# Side-chain requirements for a minibinder against a bacterial histidine phosphatase family protein

The site on this bacterial histidine phosphatase family protein posed a mixed chemical problem. Acidic side chains lay beside hydrophobic residues, serines and exposed backbone, so a binder had to cover nonpolar surface while compensating polar groups for the water it displaced.

Target sequence: MKNIYFLRHAKSSWDDFALKDFDRPLSTRGIQDADLMGNYFRSKKIKLDLVFSSPSKRTSETLEHFFQLEMPNIEFEASLYHASLDEILSVIFGIPEDSKNVMVVGHNPSMHQITEYLSNKFINKYPTCCLAALTVDQDWSELSNGSADLVFIKKPSELR

Starting 63-residue minibinder: QYSRPTREAVERYRRRFRGLLRYYGGNVPEAEADSAELIDRSDLSEELRAKLREVMRKYFASQ

Backbone model:
């Protein structure tokens, strides 16, 4: 049994309009939400084998506050920065088959799209710092539409 | 990090090529075009990207 988690970065700050999009940091609320969702995830007692993340500032800061003292093995993938659906799928197809618990951290709309695509479920909203969990019973390279089972979606607003 | 042995990168990208081909229903031109863009967008060295393009061409030529 394999598990894949999709995490949308936490809320970013617009306080410094001179920054490039890639360099925008988290807002104060975003930091609080990343911390909150990280505590929620730790309560599940899941050991992640591997994390793939967009290399942007806001995704990197989300990881920092989400994982805190329990940093997993993180691989930054340039293709996850504003990825299309097929770019996220290509990252998934490349996951080593002996990795059982994997997280992908990125941006909307693609985090929303990949979760709907793999689960074949309608998902109304996928706000910042939303975490989806899916189970997979096949090789990573064989995933397709509806091939994974949606276990939960958790939003920061549900935990505040 | 993408500072990995060349063999590991080649194996990873072969899995990506195979998955994309399946995703595109066996359409080699579409899968190859996406695979090429994936390599081009990577943070890998130009030497490794060139190797991956050779691996990509051989893979899709055999399909």
């Amino acid at each position: 049994m394999k598990n894949i988690y999709f995490l949308r970065h936490a809320k970013s700050s617009w306080d410094d309009f001179a920054l490039k999009d890639f360099d925008r940091p988290l807002s104060t609320r975003g930091i609080q939400d990343a911390d909150l969702m990280g505590n929620y995830f730790r309560s599940k007692k899941i050991k992640l084998d591997l994390v793939f993340s967009s290399p942007s500032k806001r995704t990197s800061e989300t990881l920092e506050h989400f994982f805190q003292l329990e940093m997993p093995n993180i691989e930054f993938e340039a293709s996850l920065y504003h990825a299309s659906l097929d770019e996220i799928l290509s990252v998934i197809f490349g996951i080593p088959e002996d990795s059982k618990n994997v997280m992908v951290v990125g941006h909307n709309p693609s985090m929303h799209q990949i979760t709907e695509y793999l689960s074949n479920k309608f998902i109304n909203k996928y706000p910042t710092c939303c975490l989806a969990a899916l189970t997979v019973d096949q090789d990573w390279s064989e995933l397709s539409n509806g091939s994974a089972d949606l276990v939960f979606i958790k939003k920061p607003s549900e935990l505040r | 990090q993408y500072s990995r042995p060349t063999r590991e990168a080649v194996e990873r990208y072969r899995r990506r090529f195979r998955g994309l081909l399946r995703y595109y229903g066996g359409n080699v031109p579409e899968a190859e075009a996406d695979s090429a863009e994936l390599i081009d967008r990577s943070d890998l060295s130009e030497e490794l990207r060139a190797k991956l393009r050779e691996v990509m061409r051989k893979y899709f030529a055999s399909q």

All structures and binding outcomes described here were predicted computationally, not measured. Each variant was built on and compared with the baseline, the best design up to that point. Mutations always refer to the binder.

## 1. L20A/R22S

In the computational screen, L20A/R22S was predicted to weaken binding. In binder helix 1, L20 had rested against target S90 and F93, and R22 against target E142. No reliable complex emerged, possibly because the shorter side chains covered too little surface.

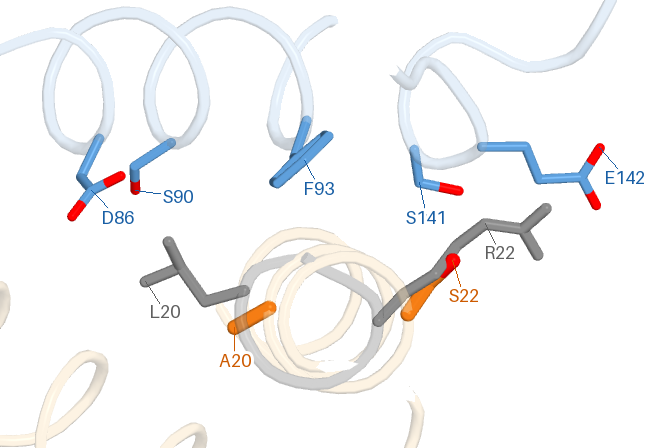
L20A/R22S near target S90, F93 and E142, with old side chains gray, new ones orange and target residues blue. Only one of the repeated predictions is pictured each time, with dashes for its possible hydrogen bonds; the discussion ignores those that don't recur across predictions.

## 2. R41Y

When R41Y was introduced, the modelled complex was far weaker. R41, in binder helix 2, had formed a salt bridge with target E87, which neutral tyrosine could not reproduce. The variant's placement was uncertain.

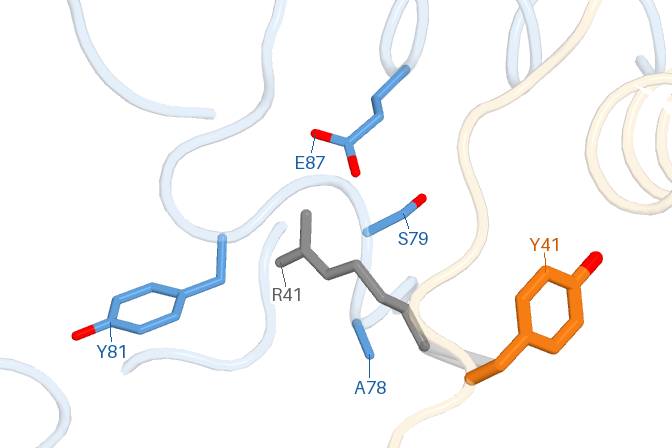
R41Y laid onto the earlier pose, near target A78, S79, Y81 and E87.

## 3. R12A/R18K

Once R12A/R18K was in the sequence, predicted affinity was higher, and this variant became the baseline. In helix 1, A12 only grazed target G94, where R12 had packed. K18 brushed target S141 and E142 without R18's hydrogen bond to S141. These lighter contacts did not explain the gain.

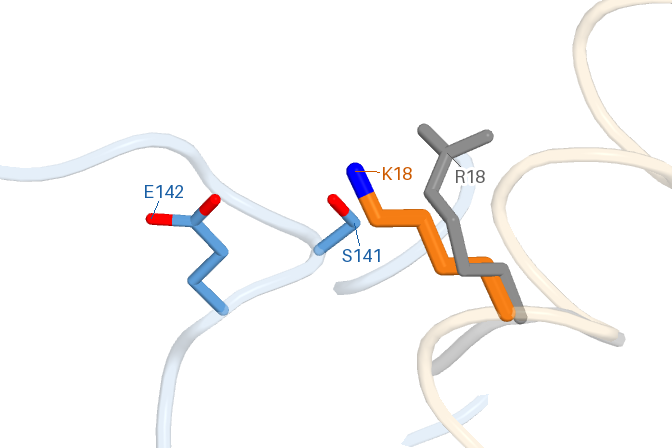
R18K near target S141 and E142.

## 4. E37A

The E37A variant was predicted to bind far less tightly than the baseline. It had no dependable binding geometry, although E37 in helix 2 had made no persistent target contact. The contacts offered no explanation; a role within the binder's own fold was one possibility.

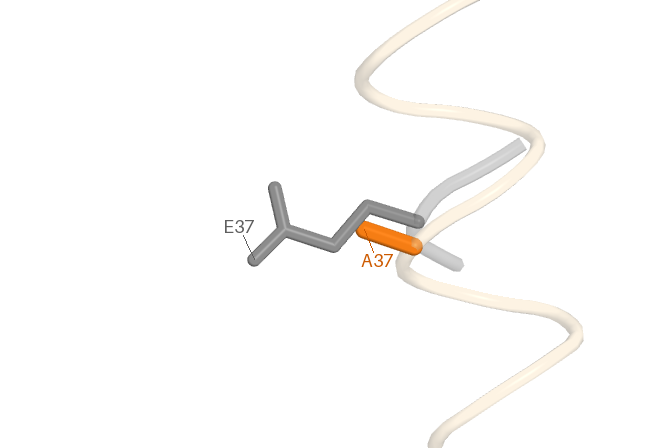
E37A, with no target residue close enough to draw.

## 5. Y2L/D34A/D40E

With Y2L/D34A/D40E, the modelled complex seemed much more tightly bound, and all three mutations were carried forward. D34 in helix 2 had held a negative charge near target D86, whereas neutral A34 only skimmed that residue. Binder positions 2 (loop) and 40 (helix 2) lacked stable target contacts before and after.

New hydrogen bonds joined binder Y24 to target D86, and binder R22 and R41 to the target backbone at S141 and A78, respectively. Binder L20 lost its packing against target F93. Relief of charge repulsion was a plausible cause of the gain, but D34A was never tested alone.

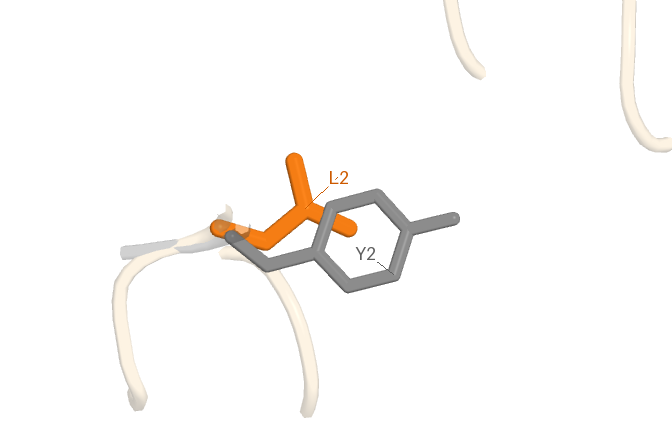
Y2L, with no target residue within drawing range.

## 6. A12F/R22Y/D43N

Modelling of A12F/R22Y/D43N indicated impaired binding. F12 reached beyond target G94 to F52 and E77, while Y22 stayed against target E142 but lost the backbone hydrogen bond to S141. Binder loop residue 43 shifted its faint contact from target F76 to A78.

Binder L20 and Y23 gained packing against target F93, but Y23 left target Y117, and binder R41 lost its backbone bonds to target A78 and Y81. The added nonpolar contact apparently did not repay these losses.

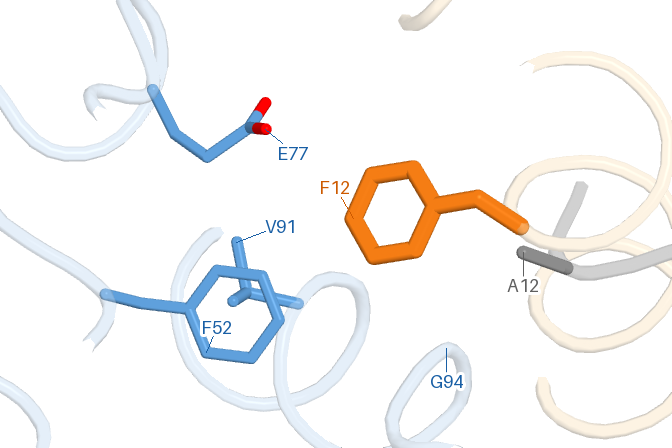
A12F near target F52, E77, V91 and G94.

## 7. R15Q

In the screen, R15Q was predicted to weaken binding greatly. R15 in helix 1 had hydrogen-bonded to the target backbone at G94 and lain against G94 and S141. Glutamine made only glancing contacts, and binder R41 lost its hold on target A78 and S79. A shorter, neutral side chain appeared to be a poor substitute for arginine here.

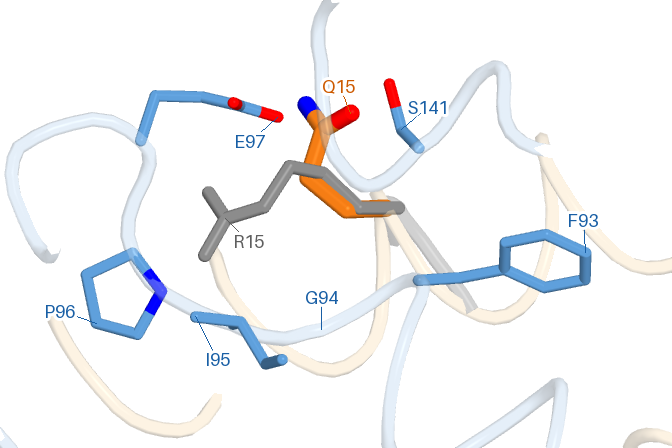
R15Q near target F93, G94 and S141.

## 8. R15K/Y24H

When R15K/Y24H was introduced, the predicted complex was weaker. K15 stayed against target S141 but lost the bond to G94, and H24 in helix 1 lost tyrosine's hydrogen bond to target D86. Lysine preserved the charge, suggesting that donor reach and geometry mattered at one or both positions.

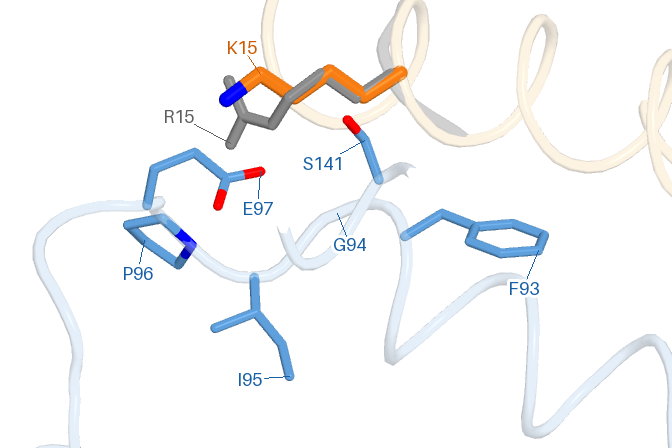
R15K near target G94, I95 and S141.

## 9. Y23L

Once Y23L was in place, computed affinity was lower. Y23 in helix 1 had spanned target D86, L89 and Y117, and leucine kept D86 and L89 but missed Y117. The longer aromatic side chain probably covered this patch better.

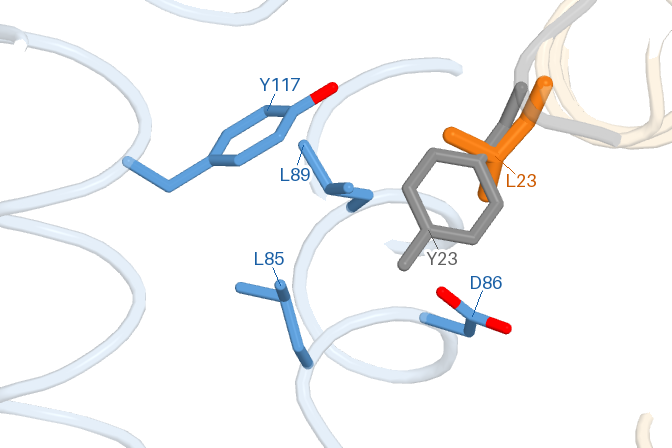
Y23L near target L85, D86, L89 and Y117.

## 10. L20M/R22T

The L20M/R22T variant was predicted to bind less tightly than the baseline. Binder M20 and Y23 gained contact with target F93, but the short T22 gave up target S141 and E142. Binder R16 and R41 also lost backbone bonds to target S90 and A78, respectively. Polar losses may again have outweighed added packing.

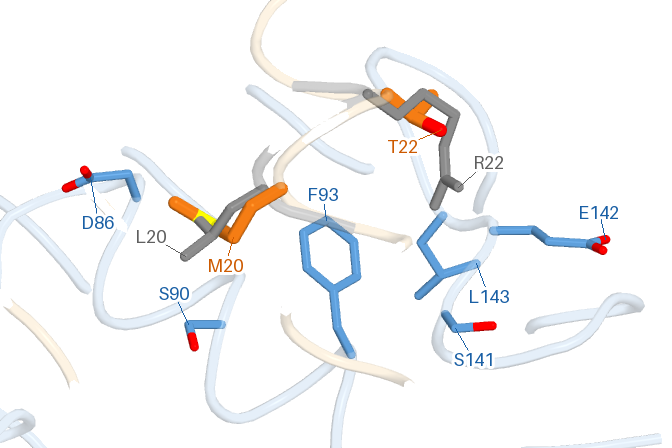
L20M/R22T near target S90, F93, S141 and E142.

## 11. R15E/Y23R/L38F

With R15E/Y23R/L38F, the modelled complex seemed far looser. No trustworthy arrangement was found, leaving only the former contacts as a guide. R15E removed the hydrogen-bond donor to target G94, Y23R put charge where a ring had met target L89 and Y117, and L38F added bulk in helix 2 beside target E87. Any of these could have contributed.

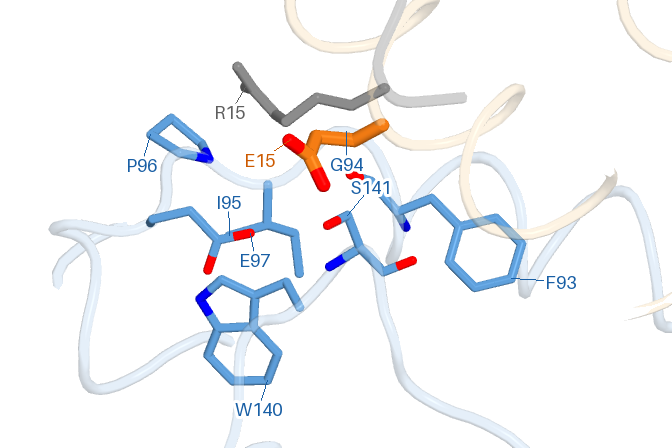
R15E laid onto the earlier pose, near target G94, E97 and S141.

## 12. L20P/R22L/Y23A

Modelling of L20P/R22L/Y23A indicated severely impaired binding, with no well-defined complex. Proline may have distorted helix 1 where L20 had met target D86 and S90. Leucine could not supply R22's hydrogen bond to target S141, and alanine lacked the ring that had covered target L89 and Y117.

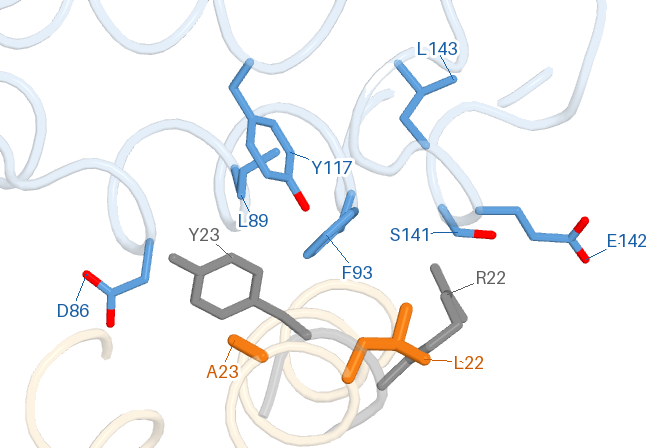
R22L/Y23A laid onto the earlier pose, near target L89, Y117, S141 and E142.

## 13. E37A/R41F

In the screen, E37A/R41F was predicted to weaken binding. R41 had paired with target E87, rested on S79 and bonded to the backbone of A78 and Y81, whereas F41 merely brushed A78. A37 lost a marginal contact with target E87. Loss of the arginine's polar network was a likely factor, although E37A alone had been unfavorable on an earlier baseline.

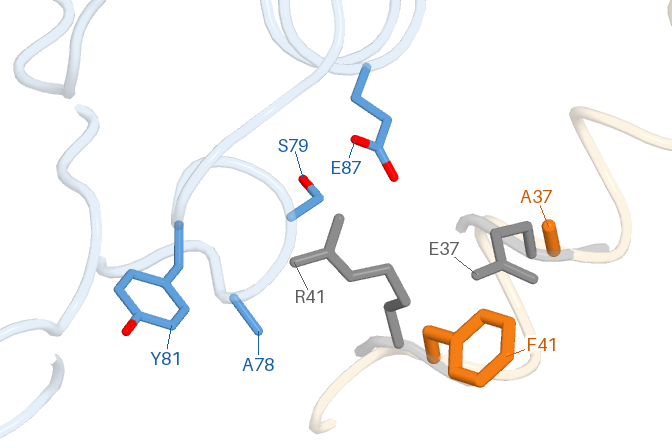
E37A/R41F near target A78, S79, Y81 and E87.

## 14. R15L/R16F/R41V

When R15L/R16F/R41V was introduced, the computed complex was far weaker and its geometry unresolved. R16 in helix 1 had formed a salt bridge with target E77 and hydrogen bonds with S90. Nonpolar replacements could supply neither these nor the polar bonds of binder R15 and R41, which probably explained the decline.

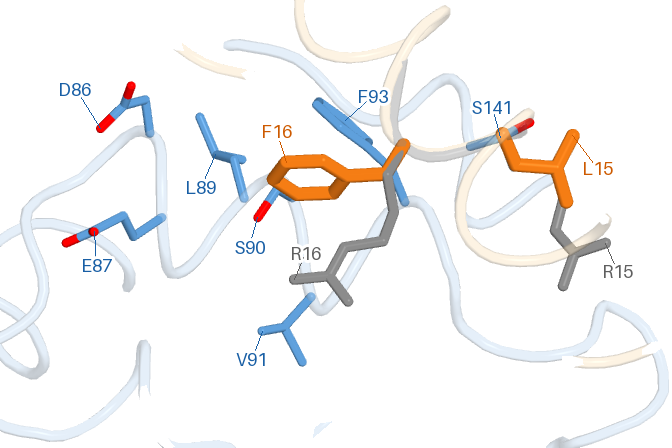
R15L/R16F laid onto the earlier pose, near target S90, V91, F93 and S141.

## 15. G19A/L38A

Once G19A/L38A was in the sequence, predicted affinity was much lower, and the binder could not be placed reliably. G19 in helix 1 had lightly touched target F93 and S141, so an added methyl group may have crowded them. L38A shortened a side chain that had leaned on target E87. This variant alone could not separate the two effects.

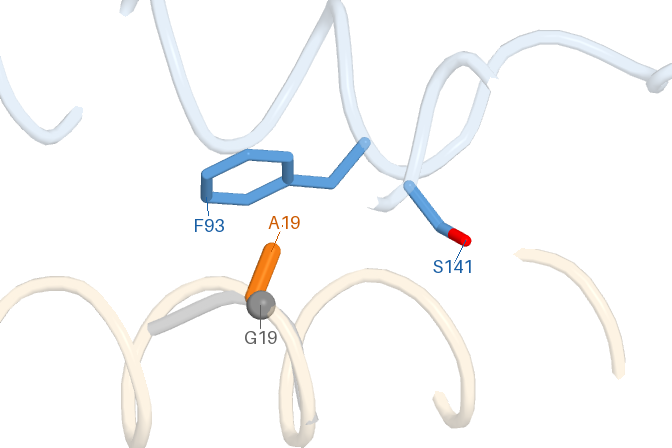
G19A laid onto the earlier pose, near target F93 and S141.

## 16. R15H/Y24H/L38E

The R15H/Y24H/L38E variant was predicted to bind far less tightly than the baseline, without a clear binding mode. The histidines were probably too short to preserve hydrogen bonds to target G94 and D86, and E38 may have been repelled by target E87.

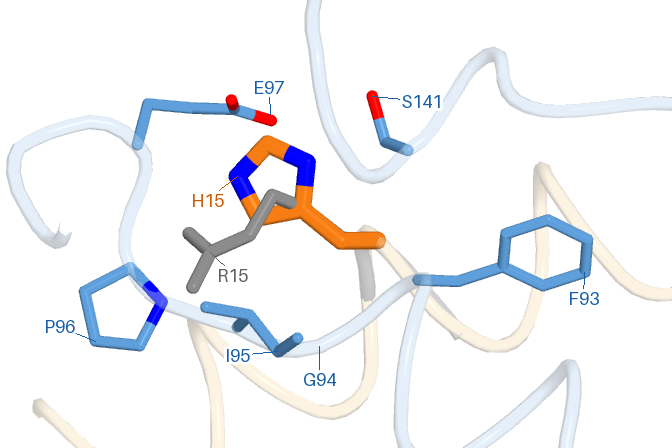
R15H laid onto the earlier pose, near target G94, I95 and S141.

## 17. L38A

With L38A, the modelled complex seemed more tightly bound, and this variant became the baseline. A38 gave up leucine's packing against target E87 and just reached S90. Binder R15 gained a backbone bond to target I95, and binder L20 and Y23 settled against target F93, although binder R16 lost its backbone bond to target S90.

The smaller side chain may have let helix 1 seat more favorably. The result also implicated G19A in the decline of variant 15.

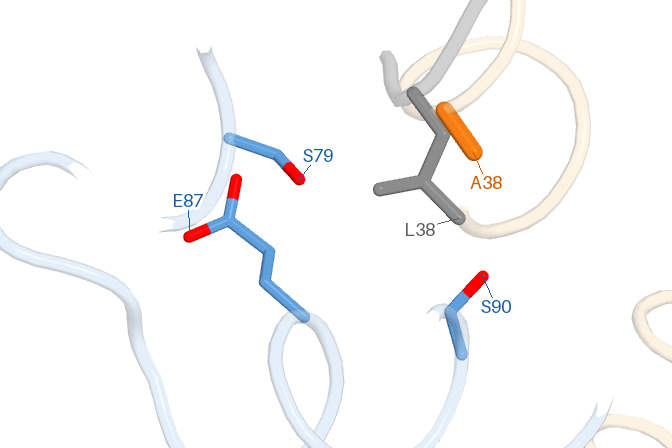
L38A near target S79, E87 and S90.

## 18. R22K/R41Y

Modelling of R22K/R41Y indicated strongly impaired binding, with no credible docked structure. R22 had lain against target E142, and R41 had engaged target A78, S79 and E87. Removal of the E87 salt bridge was a likely cause, as in variant 2, although R22K was not isolated.

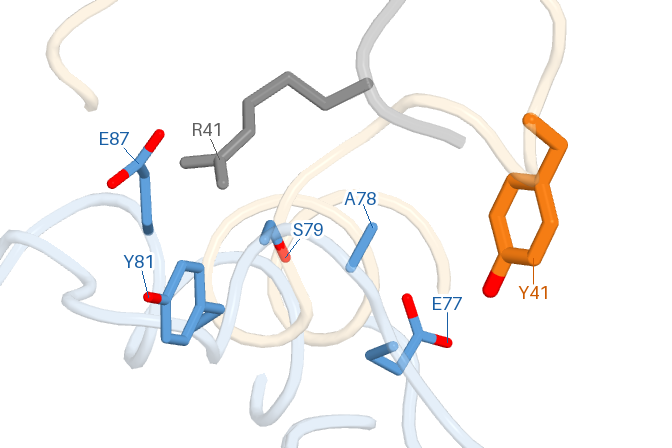
R41Y laid onto the earlier pose, near target A78, S79 and E87.

## Final design and target preferences

Variant 17 was the best overall. It carried Y2L/R12A/R18K/D34A/L38A/D40E and was predicted to bind far more tightly than the starting design, with a confidently modelled interface.

Final sequence: QLSRPTREAVEAYRRRFKGLLRYYGGNVPEAEAASAEAIERSDLSEELRAKLREVMRKYFASQ

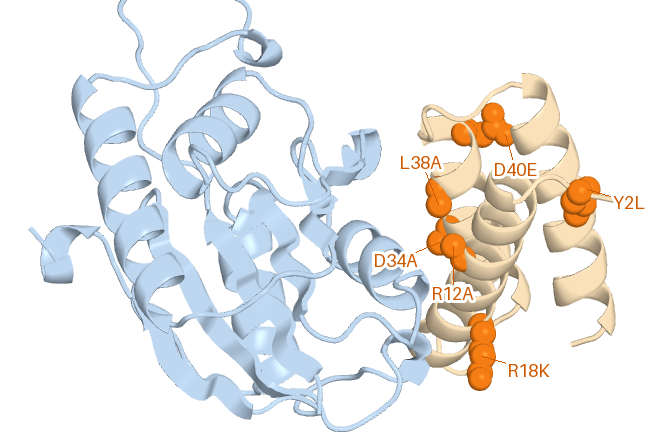
The final complex, with the target pale blue, the binder pale orange and side chains that differ from the start as orange spheres.

The predictions favored an interface carried by binder arginines: R15 bonding to the target backbone at G94 and I95, R41 engaging target E87 and A78, and R16, never mutated alone, engaging target E77 and S90. They also favored aromatic Y23 across target L89, F93 and Y117. Evidence from combined mutations supported keeping a leucine at binder position 20, an arginine at 22 beside target E142, and a tyrosine at 24 to hydrogen-bond with target D86.

Elsewhere on the binder, the predictions preferred small residues: glycine at 19, alanine at 38 and, less certainly, alanine over aspartate at 34. They disfavored trading the arginines' polar bonds for hydrophobic bulk, or shortening Y23. Removing acidic residues was not uniformly helpful either, since binder E37 was preferred to alanine despite ending up near target E87.